The target is D-alanine--poly(phosphoribitol) ligase subunit 2 from Acidobacteriota.

Target sequence: MDKRAKITEIIERVSRKKAPGSDESLFDSGLLDSFALPDMVSELEAAFGVKIPDSDLNPRKFDTIERIETYLESLQ

Starting antibody Fv, with the heavy chain (HC) and light chain (LC) each numbered sequentially: VH: QVQLVQSGAEVKKPGASVKVSCKAFGYTSTRGLMHWVRQAPGQGLEWVGWIRLGRGITRYAQKFQGRVTMTRDTSISTAYMELSRLRSDDTAVYYCARENSPRIDAMDSWGQGTMVTVSS VL: DIQMTQSPSSVSASVGDRVTIACQASQYVLDLLNWYQQRPGKAPQLLIYKASNLYSGVPSRFSGSGSGTDFTLTINSLQPEDFATYYCQQSFFLPRTFGGGTKLEIK

Structure prediction before any mutation:
């Protein structure tokens, strides 16, 4: 499963909603909120074998599927 | 509608630990977030960290990393914050504050506060 | 960490006045900006969530506006019970951060 597909599956699981387009805002669409974000981060860390520091949890890196994918690539 | 009741005031010496409890009454679920926020006398609000009540995932502000532990016991609807290696500048009122709904995304229930005084 | 800058740090106003309080985030936070009121000796209470939504039970003289980095709390027709300190807080980044507060004194 490619990175984008893994990220999409995790987002849909933690939000219980269908993922939007890869360039659409996850926070504006309501898929990510204060409840879903920590769960998503935990699952991303497990699935990709990475540690995500709190300072990286910002919209430059996490507001779209595309940004999350780019961010995770920068860690590997 | 959620009410949060915290444990009573504590007086501690430097180097000790304190554990504050926060019990929820009313509608309670494991889906919320429990924040801890402190306020030194005459000062503003400072976020200490949170615990995701469902999974127990914690995140702490960097200045408290290594000294704070947040836990919860879902069977009695109670969250805990333990702060170790206390020093005088930890003197503050410590609040628990719950996010009850992801639609609000804000701390909409607050405990009454627990005064922790650290003095020699 | 995201710096939240409130202005003014204090303000005196008369009953019936209109007061505005500004809050600026050091980075873009969408509309995930909350306002709290803290009366002396009390815990904070939520007033406004997601920039502009009035929390249940909050009087309609309170309103919030803004998005991105610049936010405003407005209190129309001040009442004596509005004497308090007001805090903005961003809820999009970790750590959560509060503004320094605005102390409102009623004259």
């Amino acid at each position: 499963m490619d990175k984008r597909a893994k990220i999409t599956e995790i987002i849909e699981r933690v939000s219980r909603k269908k993922a939007p387009g890869s360039d659409e805002s996850l926070f504006d669409s309501g898929l990510l909120d204060s409840f879903a974000l920590p769960d998503m981060v935990s699952e991303l860390e497990a699935a990709f074998g990475v540690k995500i520091p709190d300072s990286d949890l910002n919209p430059r890196k996490f507001d779209t599927i595309e940004r999350i994918e780019t961010y995770l690539e920068s860690l590997q | 509608q959620v009410q949060l009741v915290q444990s009573g005031a504590e007086v501690k010496k430097p180097g000790a630990s304190v554990k504050v409890s926060c019990k929820a009454f009313g509608y309670t679920s494991t889906r919320g977030l429990m924040h801890w926020v402190r306020q030194a006398p005459g000062q503003g609000l400072e976020w200490v960290g949170w615990i995701r009540l469902g999974r127990g995932i914690t995140r702490y502000a960097q200045k408290f990393q290594g000294r704070v532990t947040m836990t919860r016991d879902t069977s009695i609807s109670t969250a805990y914050m333990e702060l170790s290696r206390l020093r005088s500048d930890d003197t503050a009122v410590y609040y628990c504050a719950r996010e009850n709904s992801p639609r609000i995304d804000a701390m909409d229930s607050w405990g009454q506060g627990t005064m922790v005084t650290v003095s020699s | 960490d995201i710096q939240m800058t409130q202005s003014p740090s204090s303000v005196s106003a008369s009953v019936g006045d209109r007061v505005t309080i500004a809050c600026q985030a050091s980075q873009y936070v969408l509309d995930l900006l909350n306002w709290y009121q803290q009366r002396p000796g009390k815990a904070p209470q939520l007033l406004i969530y997601k920039a502009s939504n009035l929390y249940s039970g909050v009087p309609s003289r309170f309103s919030g506006s803004g998005s991105g980095t610049d936010f405003t709390l407005t209190i129309n027709s001040l009442q004596p019970e509005d004497f308090a300190t007001y805090y903005c807080q961003q809820s999009f980044f970790l750590p959560r951060t509060f503004g320094g507060g605005t102390k409102l004194e009623i004259k």

All structures and effects on binding described here come from computational prediction, not from laboratory measurement.

Step 1 is HC R52W, which replaces an arginine in CDR-H2 with a bulky aromatic residue. The starting antibody cannot be placed reliably on the target, so the arginine has no assigned partners. Computationally, the binder carrying R52W compares unfavorably with the starting design. Its placement is also uncertain, and contacts cannot explain the difference. The starting design remains the parent sequence, the best so far, on which the next mutation is made.

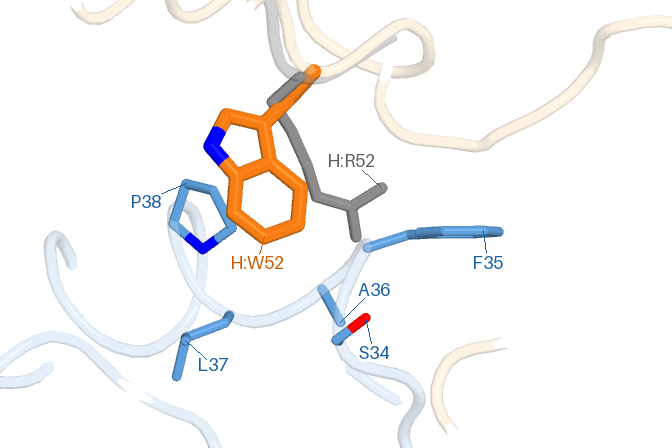
HC R52W near target S34, F35 and P38, with the old binder laid onto the new pose, the old side chain in gray, the new one in orange and target residues in blue. Each close-up shows one of several predicted models, with close polar atoms joined by dashes; only those that persist from model to model count as bonds in the text.

Step 2 is LC L30E, which exchanges a CDR-L1 leucine, likewise without assigned partners, for an acid. Were the binder to take on L30E, the predicted result would be improved binding. The complex now adopts a well-defined arrangement in which LC E30 forms a salt bridge with target R60. This charge pair probably helps fix the antibody's orientation. L30E enters the parent sequence.

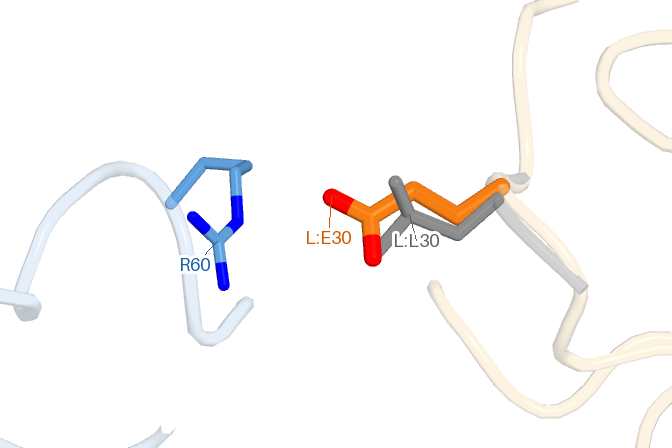
LC L30E and target R60, with the old binder laid onto the new pose.

Step 3 combines HC R31H/LC L94N. HC R31, in CDR-H1, pairs with target D33 and lies against target F35, while LC L94, in CDR-L3, rests on target D54 and L57. When the pair is modeled, the complex is destabilized. No dependable pose remains, and both mutations are dropped. Losing either the charge pair or the leucine's nonpolar surface could be responsible.

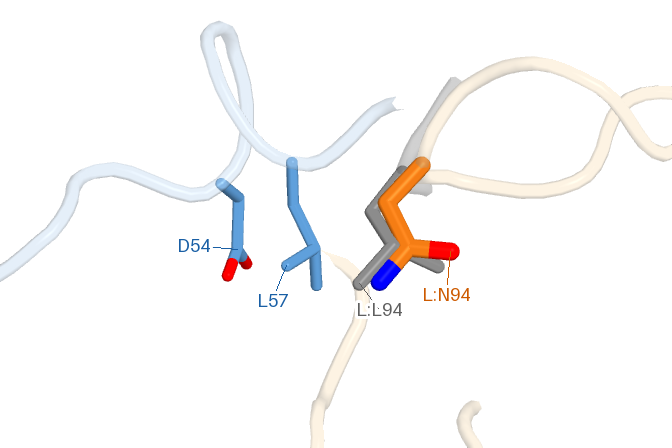
LC L94N with target D54 and L57.

Step 4 is HC R59K in CDR-H2. The arginine forms salt bridges with target E45 and D54, donates a hydrogen bond to the backbone of target I52 and touches target L57. In the prediction, R59K seems to hurt binding severely. The variant has no settled position on the target and is discarded. Lysine keeps the charge, but its single amino group probably cannot reach as many partners as the broad guanidinium of arginine.

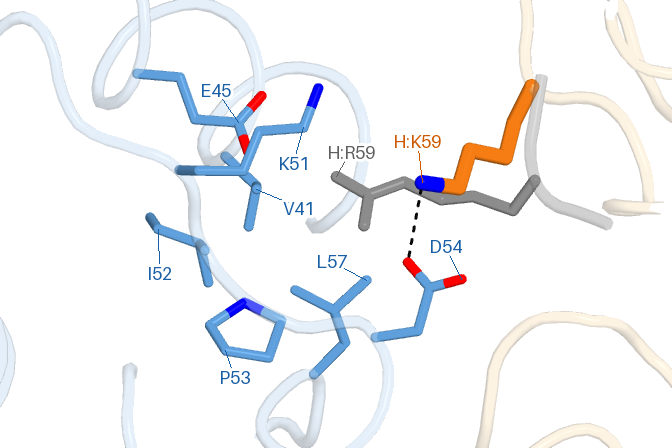
HC R59K with target E45, I52, D54 and L57.

Step 5, LC L94F, enlarges the leucine that rests on target D54 and L57. Predicted binding after L94F is on par with that of the parent sequence. The ring keeps the contact with L57 but not D54, and the backbone of HC P102 loses a hydrogen bond to target S34. The position appears to accept another hydrophobic residue without profiting from its size. Leucine stays.

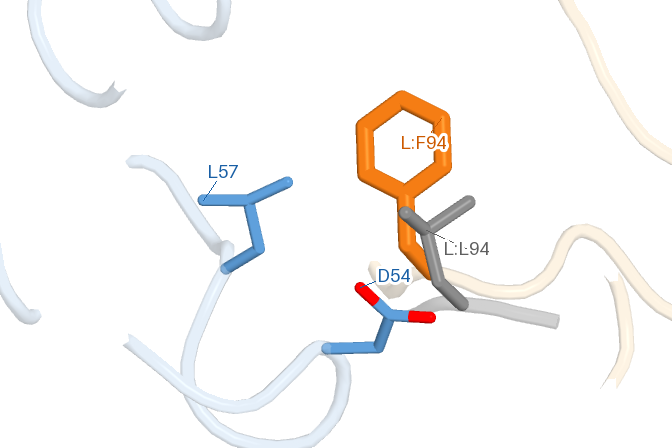
LC L94F with target D54 and L57.

Step 6 is HC R55Y. This CDR-H2 arginine lies along target D39 and forms salt bridges with both D39 and E43. There is reason to expect that R55Y makes binding weaker. The variant cannot be positioned with confidence and is set aside. A neutral tyrosine is presumably a poor substitute for a cation facing two carboxylates.

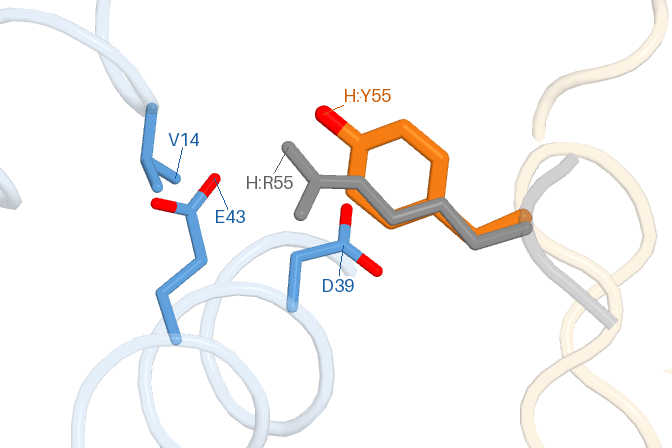
HC R55Y with target V14, D39 and E43.

Step 7 combines HC G32A/LC F92Y. The CDR-H1 glycine only grazes target F35, whereas the CDR-L3 phenylalanine spreads across target N58, P59 and R60. Computationally, the double mutant binds less well than the parent sequence. HC A32 still makes only marginal contact with F35, and LC Y92 retains N58 alone. The smaller footprint of the ring is a plausible cause, although the alanine may contribute. Neither is kept.

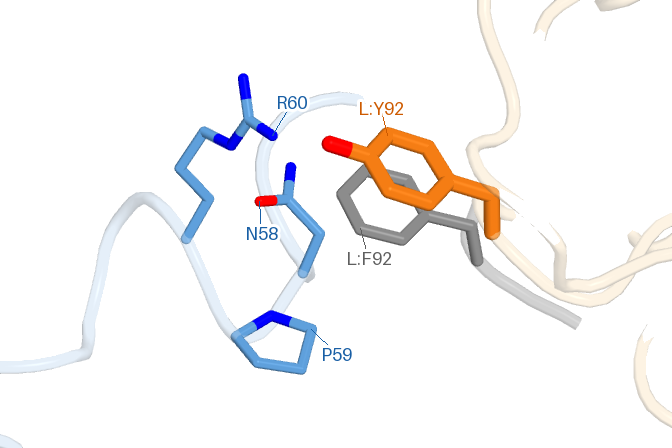
LC F92Y with target N58, P59 and R60.

Step 8 is HC E99V, at a CDR-H3 glutamate that sits against target F35. Were the binder to take on E99V, a large improvement in binding would be expected. Valine contacts the same ring, and the gain comes despite loss of the hydrogen bond from the HC P102 backbone to target S34. The likely explanation is that holding a carboxylate against a phenyl ring strips away water without offering a compensating charge, whereas valine is readily buried. E99V joins L30E in the parent sequence.

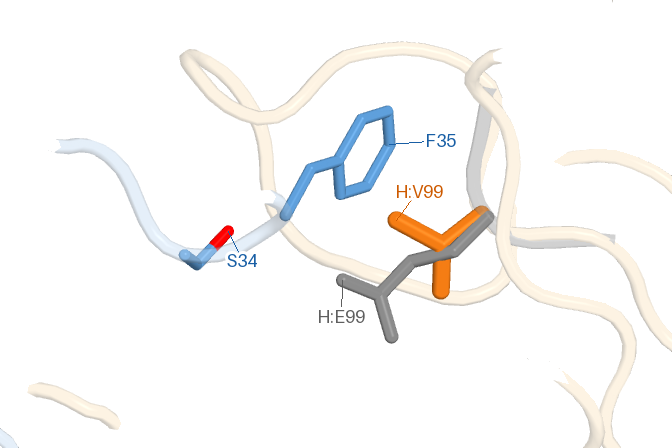
HC E99V with target S34 and F35.

Step 9, HC R55S/V99S, puts serine in place of both the arginine that bridges target D39 and E43 and the valine beside target F35. When these mutations are modeled, the complex is strongly destabilized. HC S55 offers a hydrogen bond to D39 in place of the salt bridges, and HC S99 still touches F35, but with a small polar side chain. Both changes plausibly carry a cost, though their shares cannot be separated. The parent sequence stands.

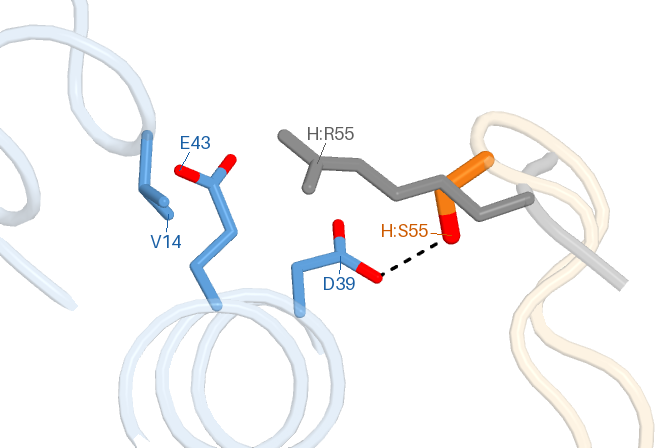
HC R55S with target V14, D39 and E43.

Step 10 applies HC R59K again, now in the presence of HC V99. Here the arginine pairs with target E45 and D54 and hydrogen bonds to the backbone of target I52. This time R59K seems to matter little for predicted binding. Lysine lies against D54 and keeps that salt bridge, giving up E45 and I52. Comparison with step 4 suggests that a better fit around target F35 lets the interface absorb these losses: a mutation's effect depends on its background. Arginine is retained.

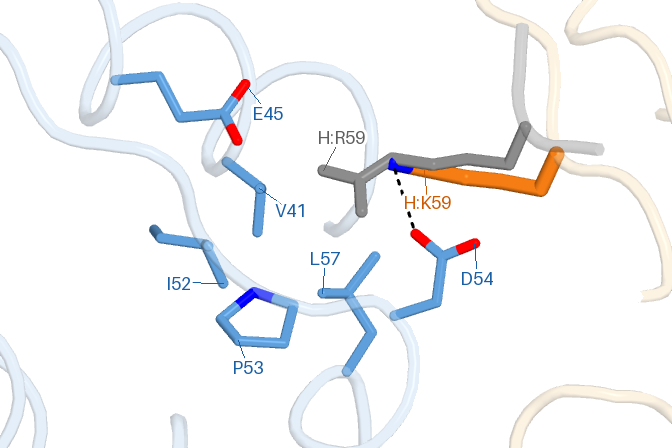
HC R59K with target E45, I52, D54 and L57.

Step 11 combines HC R31E/LC L32Y. In the current parent sequence, HC R31 touches target F35 with no salt bridge to target D33, and LC L32, in CDR-L1, makes no consistent contact. Computed binding after the two mutations is better than that of the parent sequence. HC E31 still meets F35, LC Y32 reaches target P59, and HC D105 now settles against target S34. Aromatic rings pack well against proline, which may explain the gain, but the charge reversal could also help. Both mutations are carried forward.

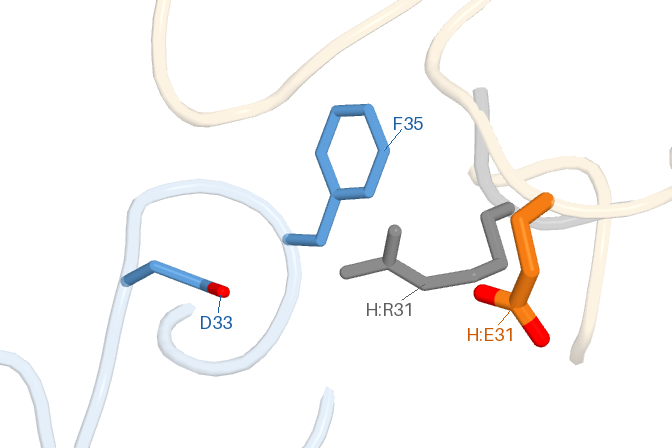
HC R31E with target D33 and F35.

Step 12 is HC G32V/LC L94R, changing the glycine at the edge of target F35 and the leucine on target D54 and L57. There is reason to expect that this pair makes binding much weaker. HC V32 now presses against F35 and LC R94 keeps the leucine's neighbors, but other contacts suffer. HC R59 loses its hydrogen bond to target I52, HC D105 its packing with target S34, and LC E30 its packing with target R60. One or both larger side chains may push the antibody out of register, and neither is adopted.

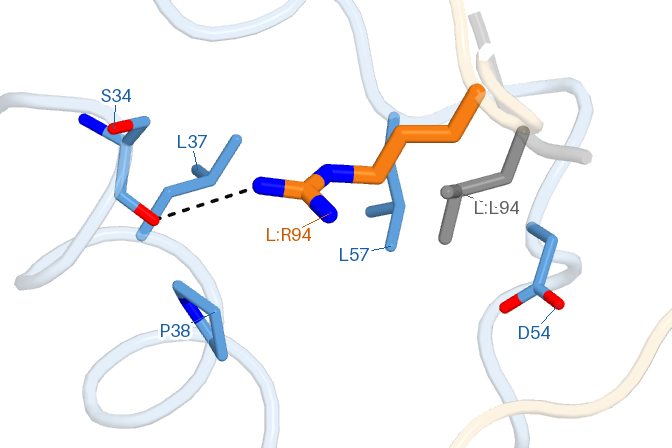
LC L94R with target P38, D54 and L57.

Step 13, LC F92E, places an acid where the phenylalanine covers target N58, P59 and R60. Computationally, the binder carrying F92E compares unfavorably with the parent sequence. The glutamate forms a salt bridge with R60, but the ring's packing disappears, as does that of LC Y32 on target P59 and HC D105 on target S34. An extra charge pair apparently does not repay the loss of a broad aromatic contact, so phenylalanine stays.

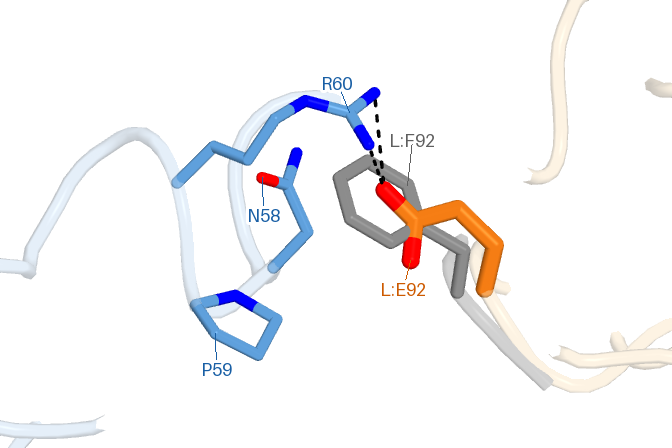
LC F92E with target N58, P59 and R60.

Step 14 is HC E31D, which shortens the acid lying against target F35. When E31D is modeled, the stability of the complex is essentially unaffected. Aspartate touches the same ring, suggesting that this contact does not require the extra methylene. The parent sequence keeps glutamate.

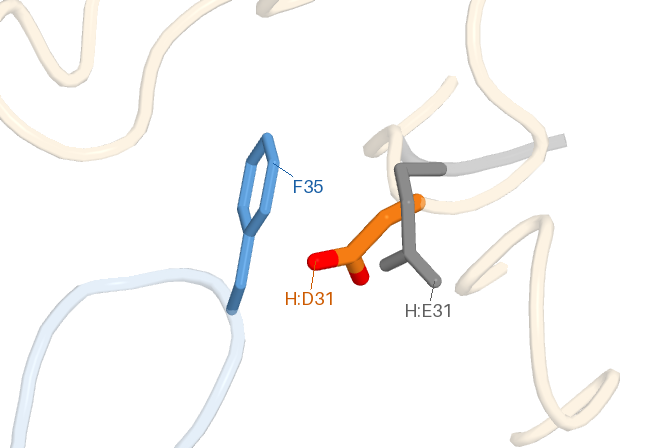
HC E31D with target F35.

Step 15 combines LC Y55H/F93Y. The CDR-L2 tyrosine has no persistent contact with the target, and the CDR-L3 phenylalanine merely brushes target S55 and N58. In the prediction, the pair seems not to matter for binding. LC H55 remains disengaged and LC Y93 makes the same glancing contacts, probably because both positions lie outside the core of the interface. Neither mutation is taken up.

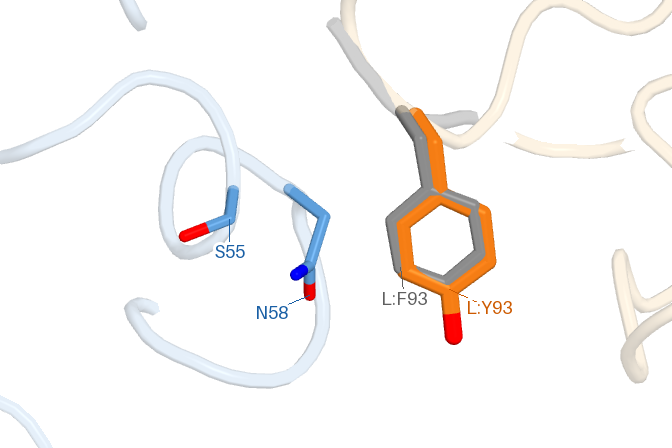
LC F93Y with target S55 and N58.

Step 16 is HC L33K, at a CDR-H1 leucine that leans on target F35. Predicted binding after L33K is far worse than that of the parent sequence. No trustworthy pose emerges, so the lysine's contacts cannot be read. It likely brings a charge into a spot where the phenyl ring needs nonpolar cover, much as glutamate does at HC position 99. Leucine is retained.

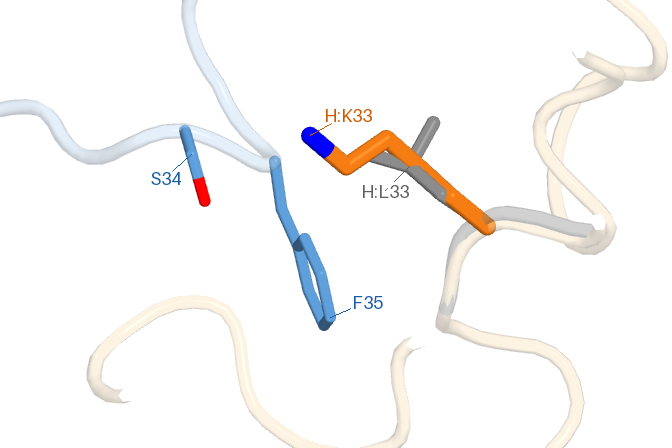
HC L33K with target S34 and F35, the variant laid onto the earlier design's pose.

Step 17, HC G32W, replaces the glycine that skims target F35 with the largest side chain. There is reason to expect that G32W weakens binding. For all its size, tryptophan hardly engages F35. LC F93 gains packing with target N58, but HC R55 loses its salt bridge to target D39 and LC E30 its packing with target R60. The bulk seems to shift the interface, a reading compatible with the paired alanine and valine mutations at this position. Glycine stays.

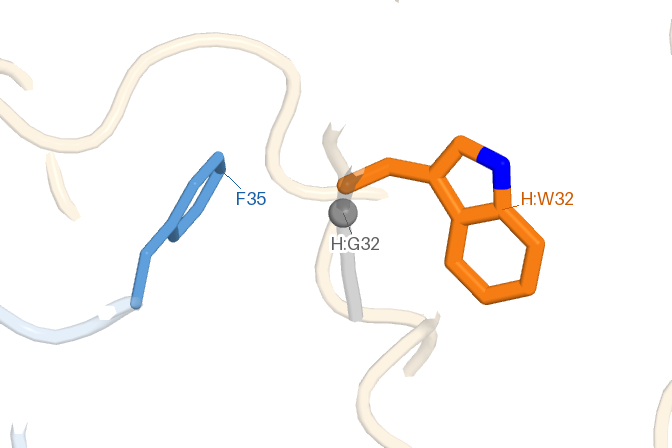
HC G32W with target F35.

Step 18 combines HC R52M/LC F93H. The arginine lies against target F35 and D39, hydrogen bonds to the F35 backbone and forms a salt bridge with D39. The phenylalanine lightly contacts target S55 and N58. Computationally, the double mutant binds far less well than the parent sequence. HC M52 touches only target P38, while LC H93 keeps the same light contacts. HC I57 also loses its packing with target S42, HC R59 its hydrogen bond to target I52, and LC E30 its packing with target R60. Removal of the arginine's polar network is the likelier cause, although this step does not isolate it. Both mutations are rejected.

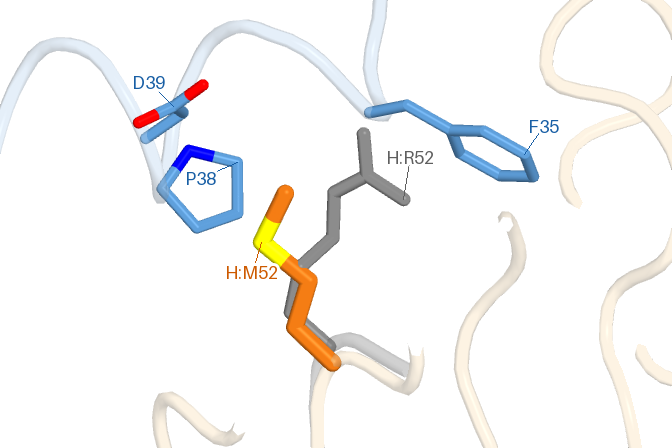
HC R52M with target F35, P38 and D39.

The best design overall carries HC R31E/E99V and LC L30E/L32Y. It has a confidently modeled interface and is predicted to bind far better than the starting antibody.

Its sequence is: VH: QVQLVQSGAEVKKPGASVKVSCKAFGYTSTEGLMHWVRQAPGQGLEWVGWIRLGRGITRYAQKFQGRVTMTRDTSISTAYMELSRLRSDDTAVYYCARVNSPRIDAMDSWGQGTMVTVSS VL: DIQMTQSPSSVSASVGDRVTIACQASQYVEDYLNWYQQRPGKAPQLLIYKASNLYSGVPSRFSGSGSGTDFTLTINSLQPEDFATYYCQQSFFLPRTFGGGTKLEIK

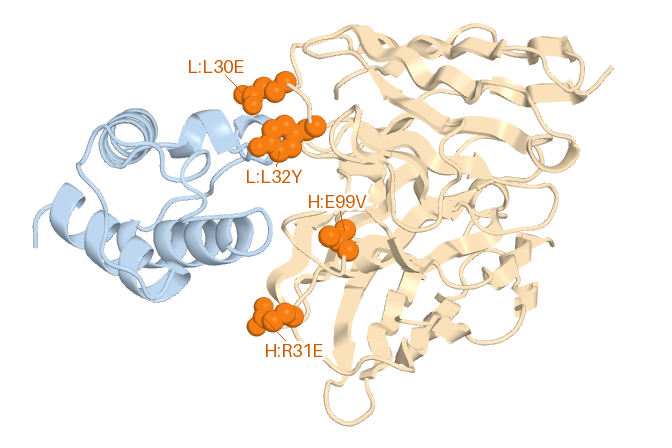
The whole final complex, with the target in pale blue, the binder in pale orange and the side chains that differ from the start as orange spheres.

The predictions favor a binder that matches three neighboring surfaces of this target. The first is the ring of target F35, which is best met by nonpolar side chains at HC L33 and V99, with HC P102 alongside. HC position 31 accepts either acid, and HC position 32 fares best as glycine. Nearby, HC W50 covers target P38 and HC D105 hydrogen bonds to target S34.

The second surface is acidic and suits the arginines of CDR-H2: HC R52 for target D39, HC R55 for target D39 and E43, and HC R59 for target E45 and D54. Lysine serves at HC position 59 only in the background containing V99. Next to it, LC position 94 favors a hydrophobic residue, leucine or phenylalanine, against target L57.

The third is the stretch from target N58 to R60. Here the predictions favor an acid at LC position 30 to pair with R60 and a phenylalanine at LC position 92 to lie across the stretch, with LC Y32 beside target P59 in the best design.

The changes to avoid, on the same computed evidence, are a charge at HC position 33 or 99, bulk at HC position 32, neutral replacements for the CDR-H2 arginines at HC positions 52 and 55, and trading the aromatic packing of LC F92 for another salt bridge.